Mutations in a minibinder against a Flavobacterium DUF1735 protein

The target was a DUF1735 domain-containing protein from Flavobacterium.

Target sequence: MKKGIYFLLFLIGLTSCSQDVTFNNNAAFQGVKDNVFWKASDAVAKIGTGSSLNIEAVTVNEKLTLTMPLPAKLVSQRDKSTYITYDLGASEAKKAIYVNTLNAVVLTYQTGFGIGDGQIVVTDYDGATISGTFRFNAKNTDATSEEAPILNLQSGVFYKVPIMP

Starting binder: SPPLSEEEILELAMRYIREELAPRAGSAAELRRMANRFLDRVIQENPDRLSADITLELRREADEIVEEYARQ

Predicted starting complex, target first:
Amino acid sequence: MKKGIYFLLFLIGLTSCSQDVTFNNNAAFQGVKDNVFWKASDAVAKIGTGSSLNIEAVTVNEKLTLTMPLPAKLVSQRDKSTYITYDLGASEAKKAIYVNTLNAVVLTYQTGFGIGDGQIVVTDYDGATISGTFRFNAKNTDATSEEAPILNLQSGVFYKVPIMP
Amino acid sequence: SPPLSEEEILELAMRYIREELAPRAGSAAELRRMANRFLDRVIQENPDRLSADITLELRREADEIVEEYARQ
């Protein structure tokens, strides 16, 4: 087993130092955006009108919002049969919105009714924090944009994201 | 040797936290920071090898190790 640990360390390139951005608490919000690792510097969840839940994750120039109906409390111990799945691309109540503001240019991708696809899966929700996974294909809201028409986010994870009081 | 499965990566990562990071940590808070930095690097360097489920488990199981450390 000692050889396996060293092989793992070699595989993941732990010989180089890189600067990592971490949350002040134990929360994480991350994924693979267009085949590149992406991690938010902060994330919070807010309960909105009509018992909606909005998980908002930010970097310097980016905001990703996952919107879903507030789930029932879920104290899962890795029991996938208890997970709550929200399909994206079929309603405005369950959606992903990505906004990038760079050089005074606002670039927006979203899912919605008939727009994009994906899922948000809630694995744990105790009223104080929420955890789960997500993936999506979101469409550029500007049909005339020279930017890519689709934003792909895969292997998304939100872990112990706090619910704002 | 054959390529590691994502389950083997999870197992080895938890062993590393227990056997290499925990002995070097001076507090539970320090261990949490060290473990989170380590996990960020594992995930960042392997974007195509780790499913969302395993990535979530990496965070969850690392927290369990930190909590176990804190109880000692």
């Amino acid at each position: 087993m000692k050889k396996g640990i060293y092989f793992l360390l070699f595989l993941i390139g732990l010989t180089s130092c890189s600067q990592d951005v971490t949350f002040n608490n134990n929360a994480a919000f991350q994924g693979v955006k267009d085949n590149v690792f992406w991690k938010a510097s902060d994330a919070v969840a807010k309960i909105g009108t009509g018992s909606s839940l909005n998980i908002e994750a930010v970097t310097v120039n980016e905001k990703l919002t996952l919107t879903m109906p507030l789930p029932a409390k879920l104290v899962s111990q890795r029991d996938k049969s208890t997970y709550i799945t929200y399909d994206l691309g079929a309603s405005e109540a369950k959606k992903a919105i990505y906004v990038n503001t760079l050089n005074a240019v606002v670039l927006t991708y979203q899912t919605g009714f008939g727009i994009g696809d994906g899922q948000i899966v809630v694995t744990d929700y105790d009223g104080a924090t929420i955890s789960g996974t997500f993936r999506f294909n979101a469409k550029n809201t500007d049909a005339t944009s020279e930017e890519a028409p689709i934003l792909n986010l895969q292997s998304g994870v939100f872990y112990k994201v706090p619910i704002m009081p | 040797s054959p390529p590691l499965s994502e389950e083997e990566i999870l197992e080895l990562a938890m062993r590393y936290i227990r056997e290499e990071l925990a002995p070097r940590a001076g507090s539970a808070a320090e261990l949490r920071r060290m473990a989170n930095r380590f996990l960020d690097r594992v995930i960042q360097e392997n974007p195509d090898r780790l499913s969302a489920d395993i990535t979530l488990e990496l965070r969850r199981e690392a927290d369990e190790i930190v909590e176990e450390y804190a109880r000692q």

All structures and binding changes described here were predicted by computation, and none was observed experimentally.

1. The starting binder, the first template, received p.Leu50Ile and p.Ala52Asn. Leu50, in a loop, grazed target Ser155, while Ala52 in helix 3 sat against target Thr133 and Ser155. Relative to the template, the variant was predicted to bind far worse and was discarded. Asn52 added contact with target Val157 and a hydrogen bond to the Gly156 backbone, but Ile50 lost touch, and binder Ile43 and Leu56 each lost a contact. The changes may have unsettled neighboring packing.

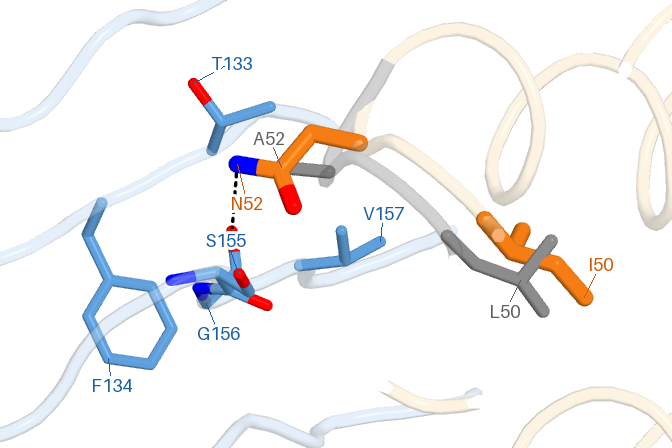
The p.Ala52Asn and p.Leu50Ile sites near target Thr133, Ser155 and Val157, with old side chains gray, new ones orange and target residues blue. In every panel, a dashed line is a polar contact in that particular model; only those that persist from model to model count as bonds in the text.

2. Next came p.Arg15Gln in helix 1, where arginine lay against target Ile5, and p.Arg49Asp at a loop position without a stable partner. I read the prediction as a non-event for binding, and the template stayed. Neither new residue held a contact, suggesting that both arginines were dispensable.

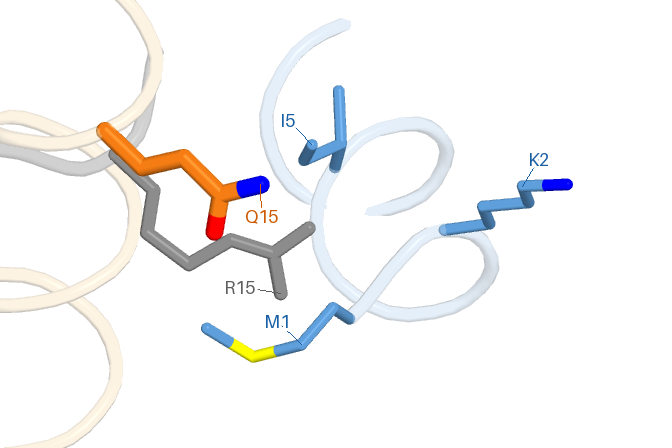
The p.Arg15Gln site with target Met1, Lys2 and Ile5.

3. Both p.Leu56Phe and p.Asp63Phe fell in helix 3. Leu56 rested on target Thr123, Val157 and Tyr159; Asp63 hydrogen-bonded to target Asn26 and Tyr159 and paired with Lys160. This variant was predicted to bind much less tightly and was dropped. No reliable docking emerged. A rigid ring may have crowded position 56, and phenylalanine could not replace the carboxylate's polar bonds, so either could have been responsible.

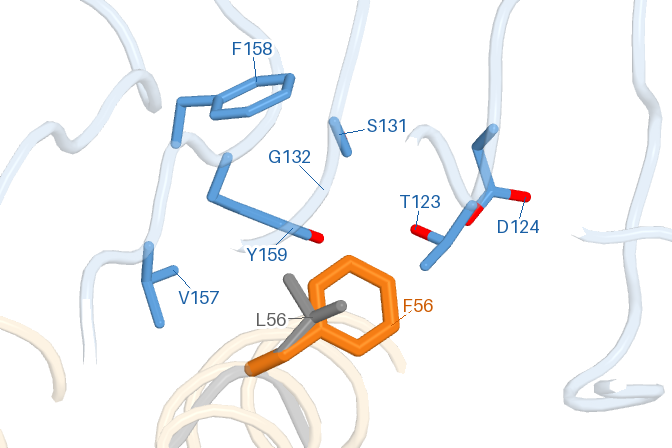
The p.Leu56Phe site, overlaid on the template's pose, near target Thr123, Val157 and Tyr159.

4. In helix 1, p.Leu12Val and p.Tyr16Asp replaced residues touching the target's N-terminal helix, Leu12 at Gly4, Ile5 and Leu8, and Tyr16 at Leu9. The modelled variant was on par with the template, which was retained. The binder shifted and neither replacement kept a partner, so this hydrophobic contact apparently contributed little.

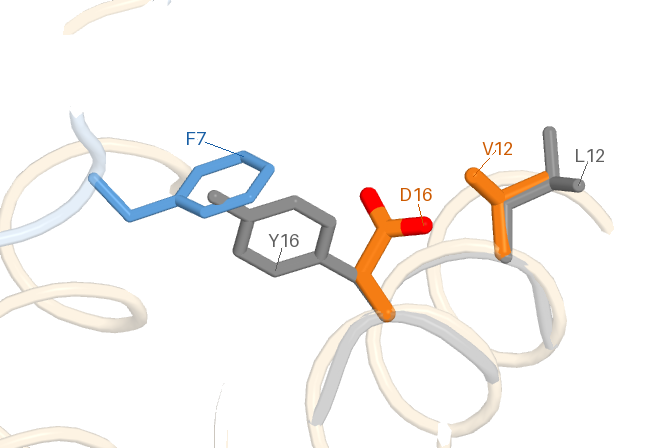
The p.Leu12Val and p.Tyr16Asp sites near target Phe7, with the old binder overlaid on the new pose.

5. The mutations p.Val42Ser and p.Ala52Ser altered a helix 2 valine that brushed target Ile12 and the alanine against target Thr133 and Ser155. The computed consequence for complex formation was a loss, and neither was kept. Ser52 preserved alanine's contacts, but Ser42 made none, and binder Leu56 lost target Val157. A polar group at 42 may have weakened the binder's own packing, though the two serines were not tested apart.

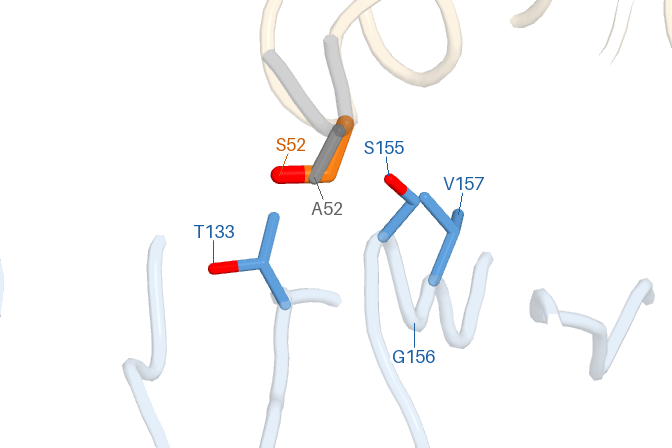
The p.Ala52Ser site with target Thr133, Ser155, Gly156 and Val157.

6. In helix 2, p.Asn36Tyr and p.Arg41Trp replaced residues that only skimmed the target, Asn36 at Asn26 and Arg41 at Leu14, Ser16 and Asp20. Predicted engagement persisted essentially unchanged, and so did the template. Tyr36 reached target Phe23 and Trp41 met Leu14, but the binder moved and its Asp63 lost the hydrogen bond to target Asn26. Gains and losses may have cancelled.

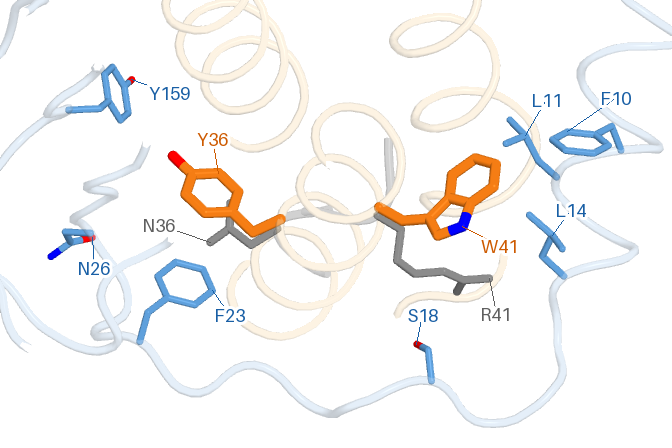
The p.Arg41Trp and p.Asn36Tyr sites near target Leu14, Phe23 and Asn26.

7. Helix 3 then took p.Ala52Tyr, against target Thr133 and Ser155, and p.Asp63Thr, at the aspartate bonded to target Asn26, Tyr159 and Lys160. Compared with the template, this was expected to bind far worse, and it was set aside. The complex could not be modelled convincingly. Losing the carboxylate was a plausible cause, as in variant 3, but tyrosine may also have been too large for position 52.

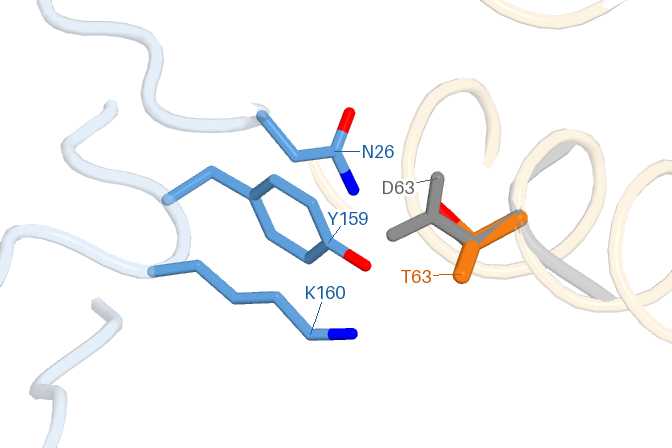
The p.Asp63Thr site, overlaid on the template's pose, with target Asn26, Tyr159 and Lys160.

8. The pair p.Ile9Ala and p.Leu50Ala trimmed a helix 1 residue with no lasting target contact and the loop leucine at the edge of target Ser155. As I see the prediction, this was a loss for binding, so the template stood. Ala50 still grazed that serine, but the binder shifted and its Tyr16 left target Leu9. The contacts explained little; perhaps the larger side chains had supported the binder's fold.

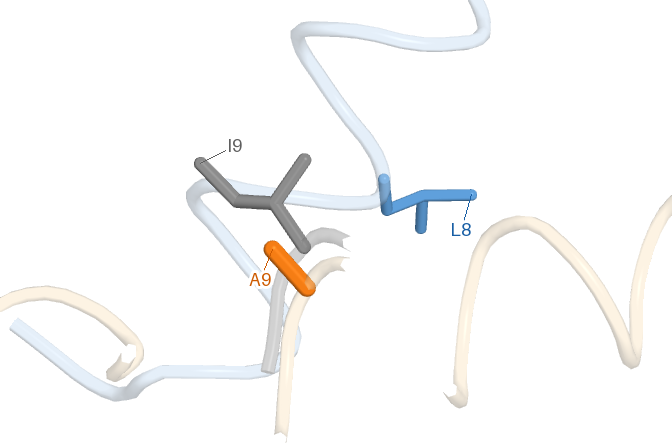
The p.Ile9Ala site with target Leu8.

9. With p.Arg49Ala, at the unpartnered loop position, came p.Arg59Thr in helix 3. Arg59 lay against target Ala28 and Tyr159 and hydrogen-bonded to Gln30, close to the like-charged Lys39. The variant was predicted to bind less tightly and was not adopted. Ala49 touched nothing steadily, and Thr59 retained only target Tyr159. Since position 49 had tolerated aspartate, losing arginine's reach at 59 was the likelier cause.

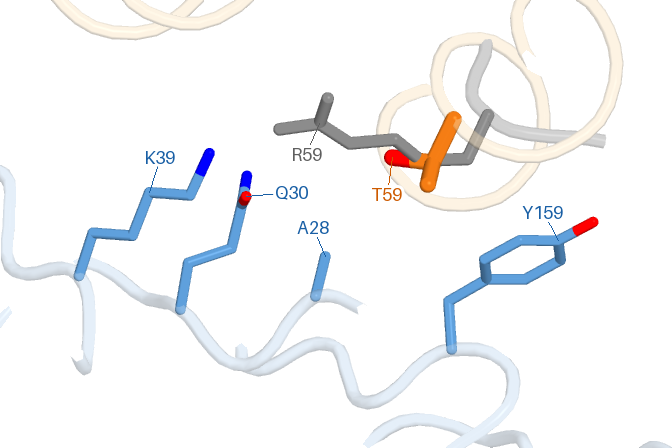
The p.Arg59Thr site with target Ala28, Gln30, Lys39 and Tyr159.

10. Neither p.Leu4Gln, in the N-terminal loop, nor p.Glu45Tyr, in helix 2, replaced a residue with a persistent target contact. The prediction put the variant level with the template, which remained in use. Gln4 stayed free and Tyr45 settled on target Ile12, again suggesting that packing on the target's N-terminal helix earned little.

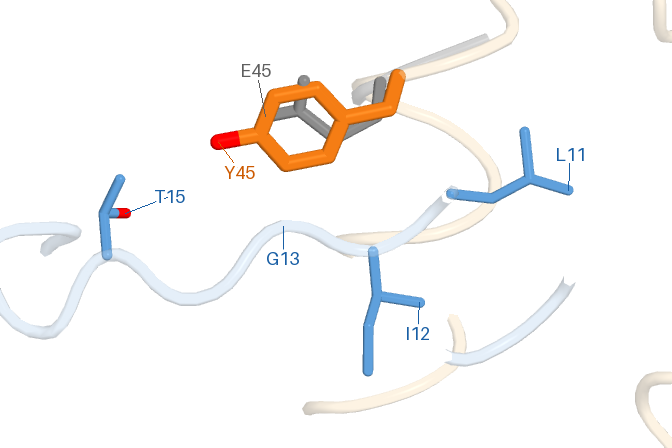
The p.Glu45Tyr site near target Leu11, Ile12 and Thr15.

11. Two tyrosines entered through p.Arg41Tyr, where arginine brushed target Leu14, Ser16 and Asp20, and p.Thr55Tyr, where the helix 3 threonine rested on target Val157. Complex formation was predicted to suffer, and both were discarded. Tyr41 met target Leu8 and Ile12. Tyr55 kept Val157 and hydrogen-bonded to target Gln30, while binder Arg59 lost both Gln30 and Ala28. Position 41 had already accepted tryptophan, so I suspect Tyr55 crowded its neighbor.

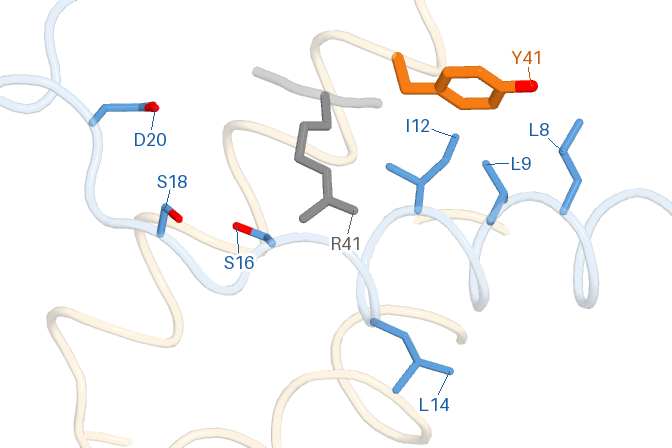
The p.Arg41Tyr site near target Leu8, Ile12, Leu14 and Asp20.

12. The mutations p.Leu56Glu and p.Arg59Lys changed the leucine on target Thr123, Val157 and Tyr159 and the arginine spanning target Ala28, Gln30 and Tyr159. Predicted engagement waned sharply, and the template was kept. No dependable binding arrangement was found. Burying a carboxylate against valine and an aromatic ring would be costly, although swapping guanidinium for an amine may also have mattered.

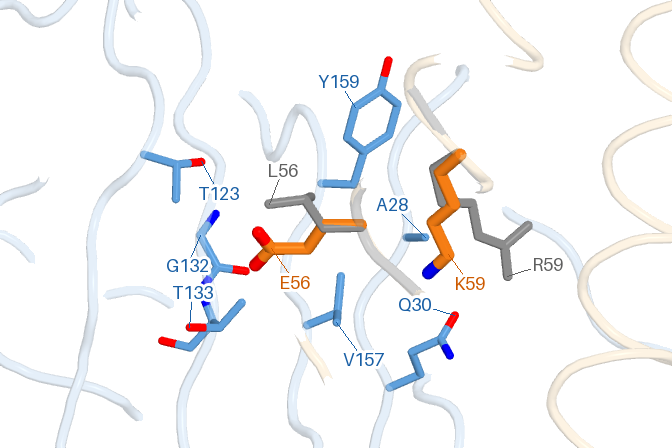
The p.Leu56Glu and p.Arg59Lys sites, overlaid on the template's pose, near target Gln30, Thr123, Val157 and Tyr159.

13. Here p.Arg49Glu reversed the charge at the free loop position, and p.Thr55Val removed the hydroxyl from the residue on target Val157. Relative to the template, predicted binding was about the same, and neither was carried forward. Glu49 found no partner, while Val55 kept the Val157 contact, presumably because valine closely matches threonine in shape.

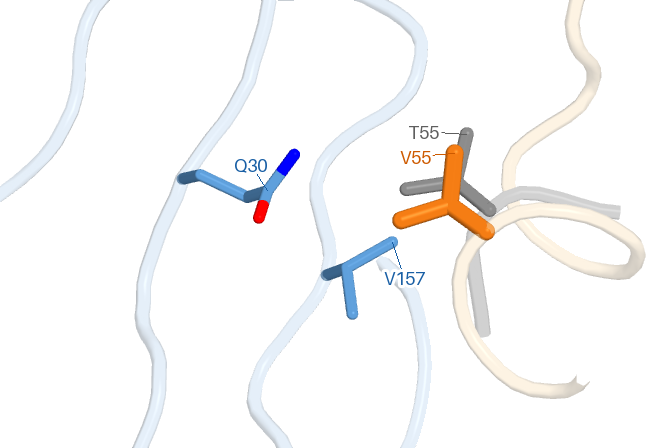
The p.Thr55Val site with target Gln30 and Val157.

14. In helix 2, p.Arg32Gln and p.Gln44Arg altered the residues lying against target Asn26 and Phe37, respectively. I read the prediction as a gain for binding, and this variant became the template. Gln32 kept its contact and added a hydrogen bond to Asn26, while Arg44 stayed on Phe37. Amide pairing at one site and a possible cation–π interaction at the other could each have helped.

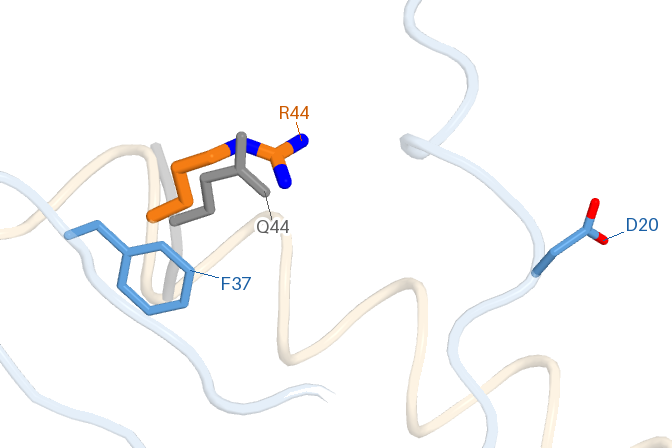
The p.Gln44Arg site with target Asp20 and Phe37.

15. The new template received p.Leu56Ala and p.Glu67Ala in helix 3. Leu56 covered the target patch around Val157 and Tyr159, whereas Glu67 had no regular partner. The variant was predicted to bind much less tightly and was dropped. It yielded no trustworthy complex, most likely because alanine left that hydrophobic patch unfilled.

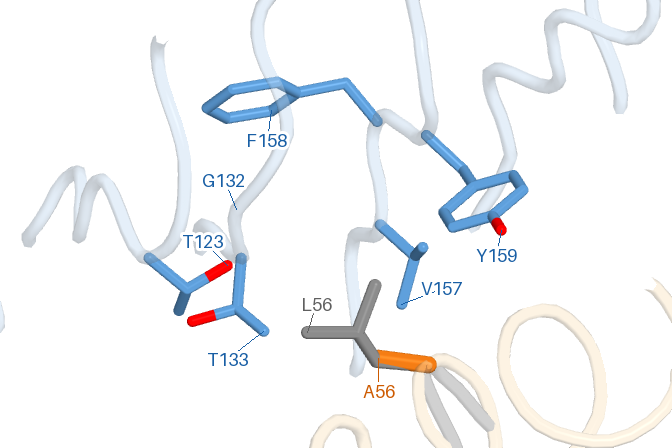
The p.Leu56Ala site, overlaid on the template's pose, near target Thr123, Val157 and Tyr159.

16. The loop mutation p.Pro47Trp, where proline just reached target Val32, was combined with p.Thr55Val, over target Val157. The model made this a better binder than the template, which it replaced. Trp47 spread across target Val32, Asn35 and Phe37, and Val55 held Val157. Binding was predicted to improve even though binder Ile43 lost contact with target Gln30, Arg59 lost its hydrogen bond there, and Leu56 left target Thr123. Val55 had appeared neutral in variant 13, so the broad indole probably supplied the gain.

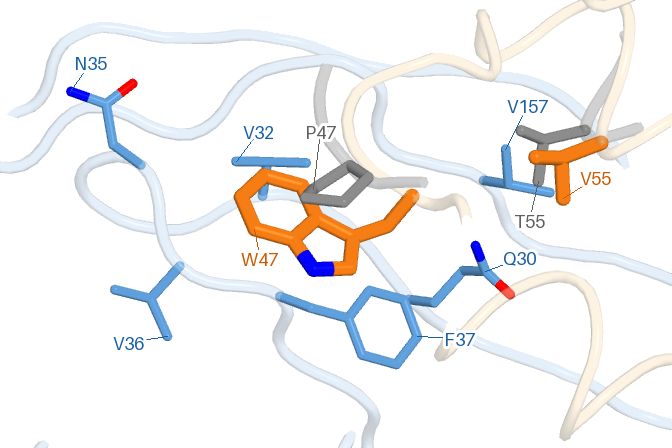
The p.Pro47Trp and p.Thr55Val sites near target Val32, Asn35, Phe37 and Val157.

17. The mutations p.Tyr16Leu and p.Ala52Ile changed the tyrosine on target Ile5 and Leu9 and the alanine on target Thr133 and Ser155. The computed effect on complex formation was negligible, and the template stayed. In a shifted pose, Leu16 met target Leu8, Leu9 and Ile12, and Ile52 added Val157. Position 52 could apparently accommodate a larger aliphatic residue, so size alone was unlikely to explain the asparagine and serine variants.

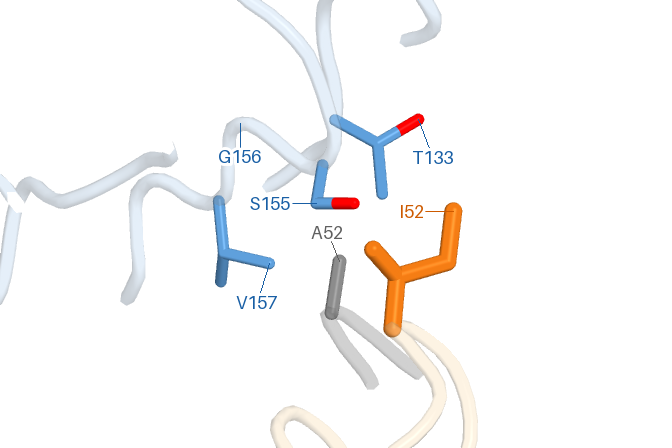
The p.Ala52Ile site with target Thr133, Ser155, Gly156 and Val157.

The best design was variant 16, carrying p.Arg32Gln, p.Gln44Arg, p.Pro47Trp and p.Thr55Val. It was predicted to bind far better than the starting binder, with a confidently modelled interface.

Final binder: SPPLSEEEILELAMRYIREELAPRAGSAAELQRMANRFLDRVIRENWDRLSADIVLELRREADEIVEEYARQ

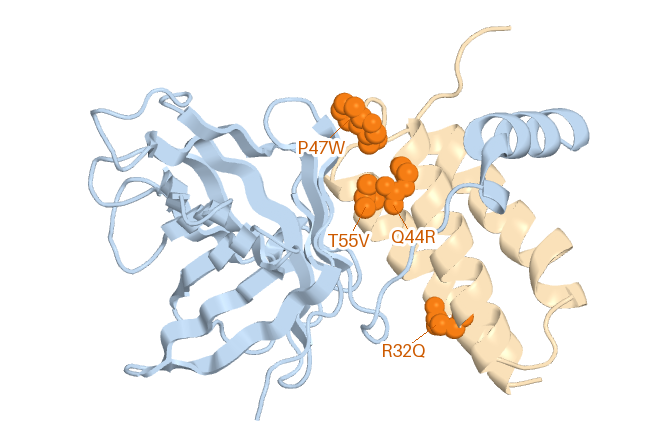
The final complex, with the target pale blue, the binder pale orange and side chains that differ from the start as orange spheres.

The predictions favored a binder anchored on the target's strands. In helix 3, they favored Leu56 over target Val157 and Tyr159, Arg59 against Tyr159, and Asp63 bonded to Asn26, Tyr159 and Lys160. Binder Asp53, Glu57, Arg60 and Glu64 made salt bridges with target Lys80, Arg78, Asp124 and Arg78, respectively, but were never varied. Valine or threonine suited binder position 55, and alanine or isoleucine suited 52. The predicted gains came with Trp47 over target Val32, Asn35 and Phe37, and with Gln32 at target Asn26 together with Arg44 on Phe37.

Since every mutation came paired, the cautions are inferences. The predictions argued against aromatic, charged or very small residues at binder position 56, loss of the carboxylate at 63, a short side chain at 59, and tyrosine at 55. Variants that replaced Leu50 or put a polar residue at 52 also fared poorly. Extra packing on the target's N-terminal helix brought no predicted benefit.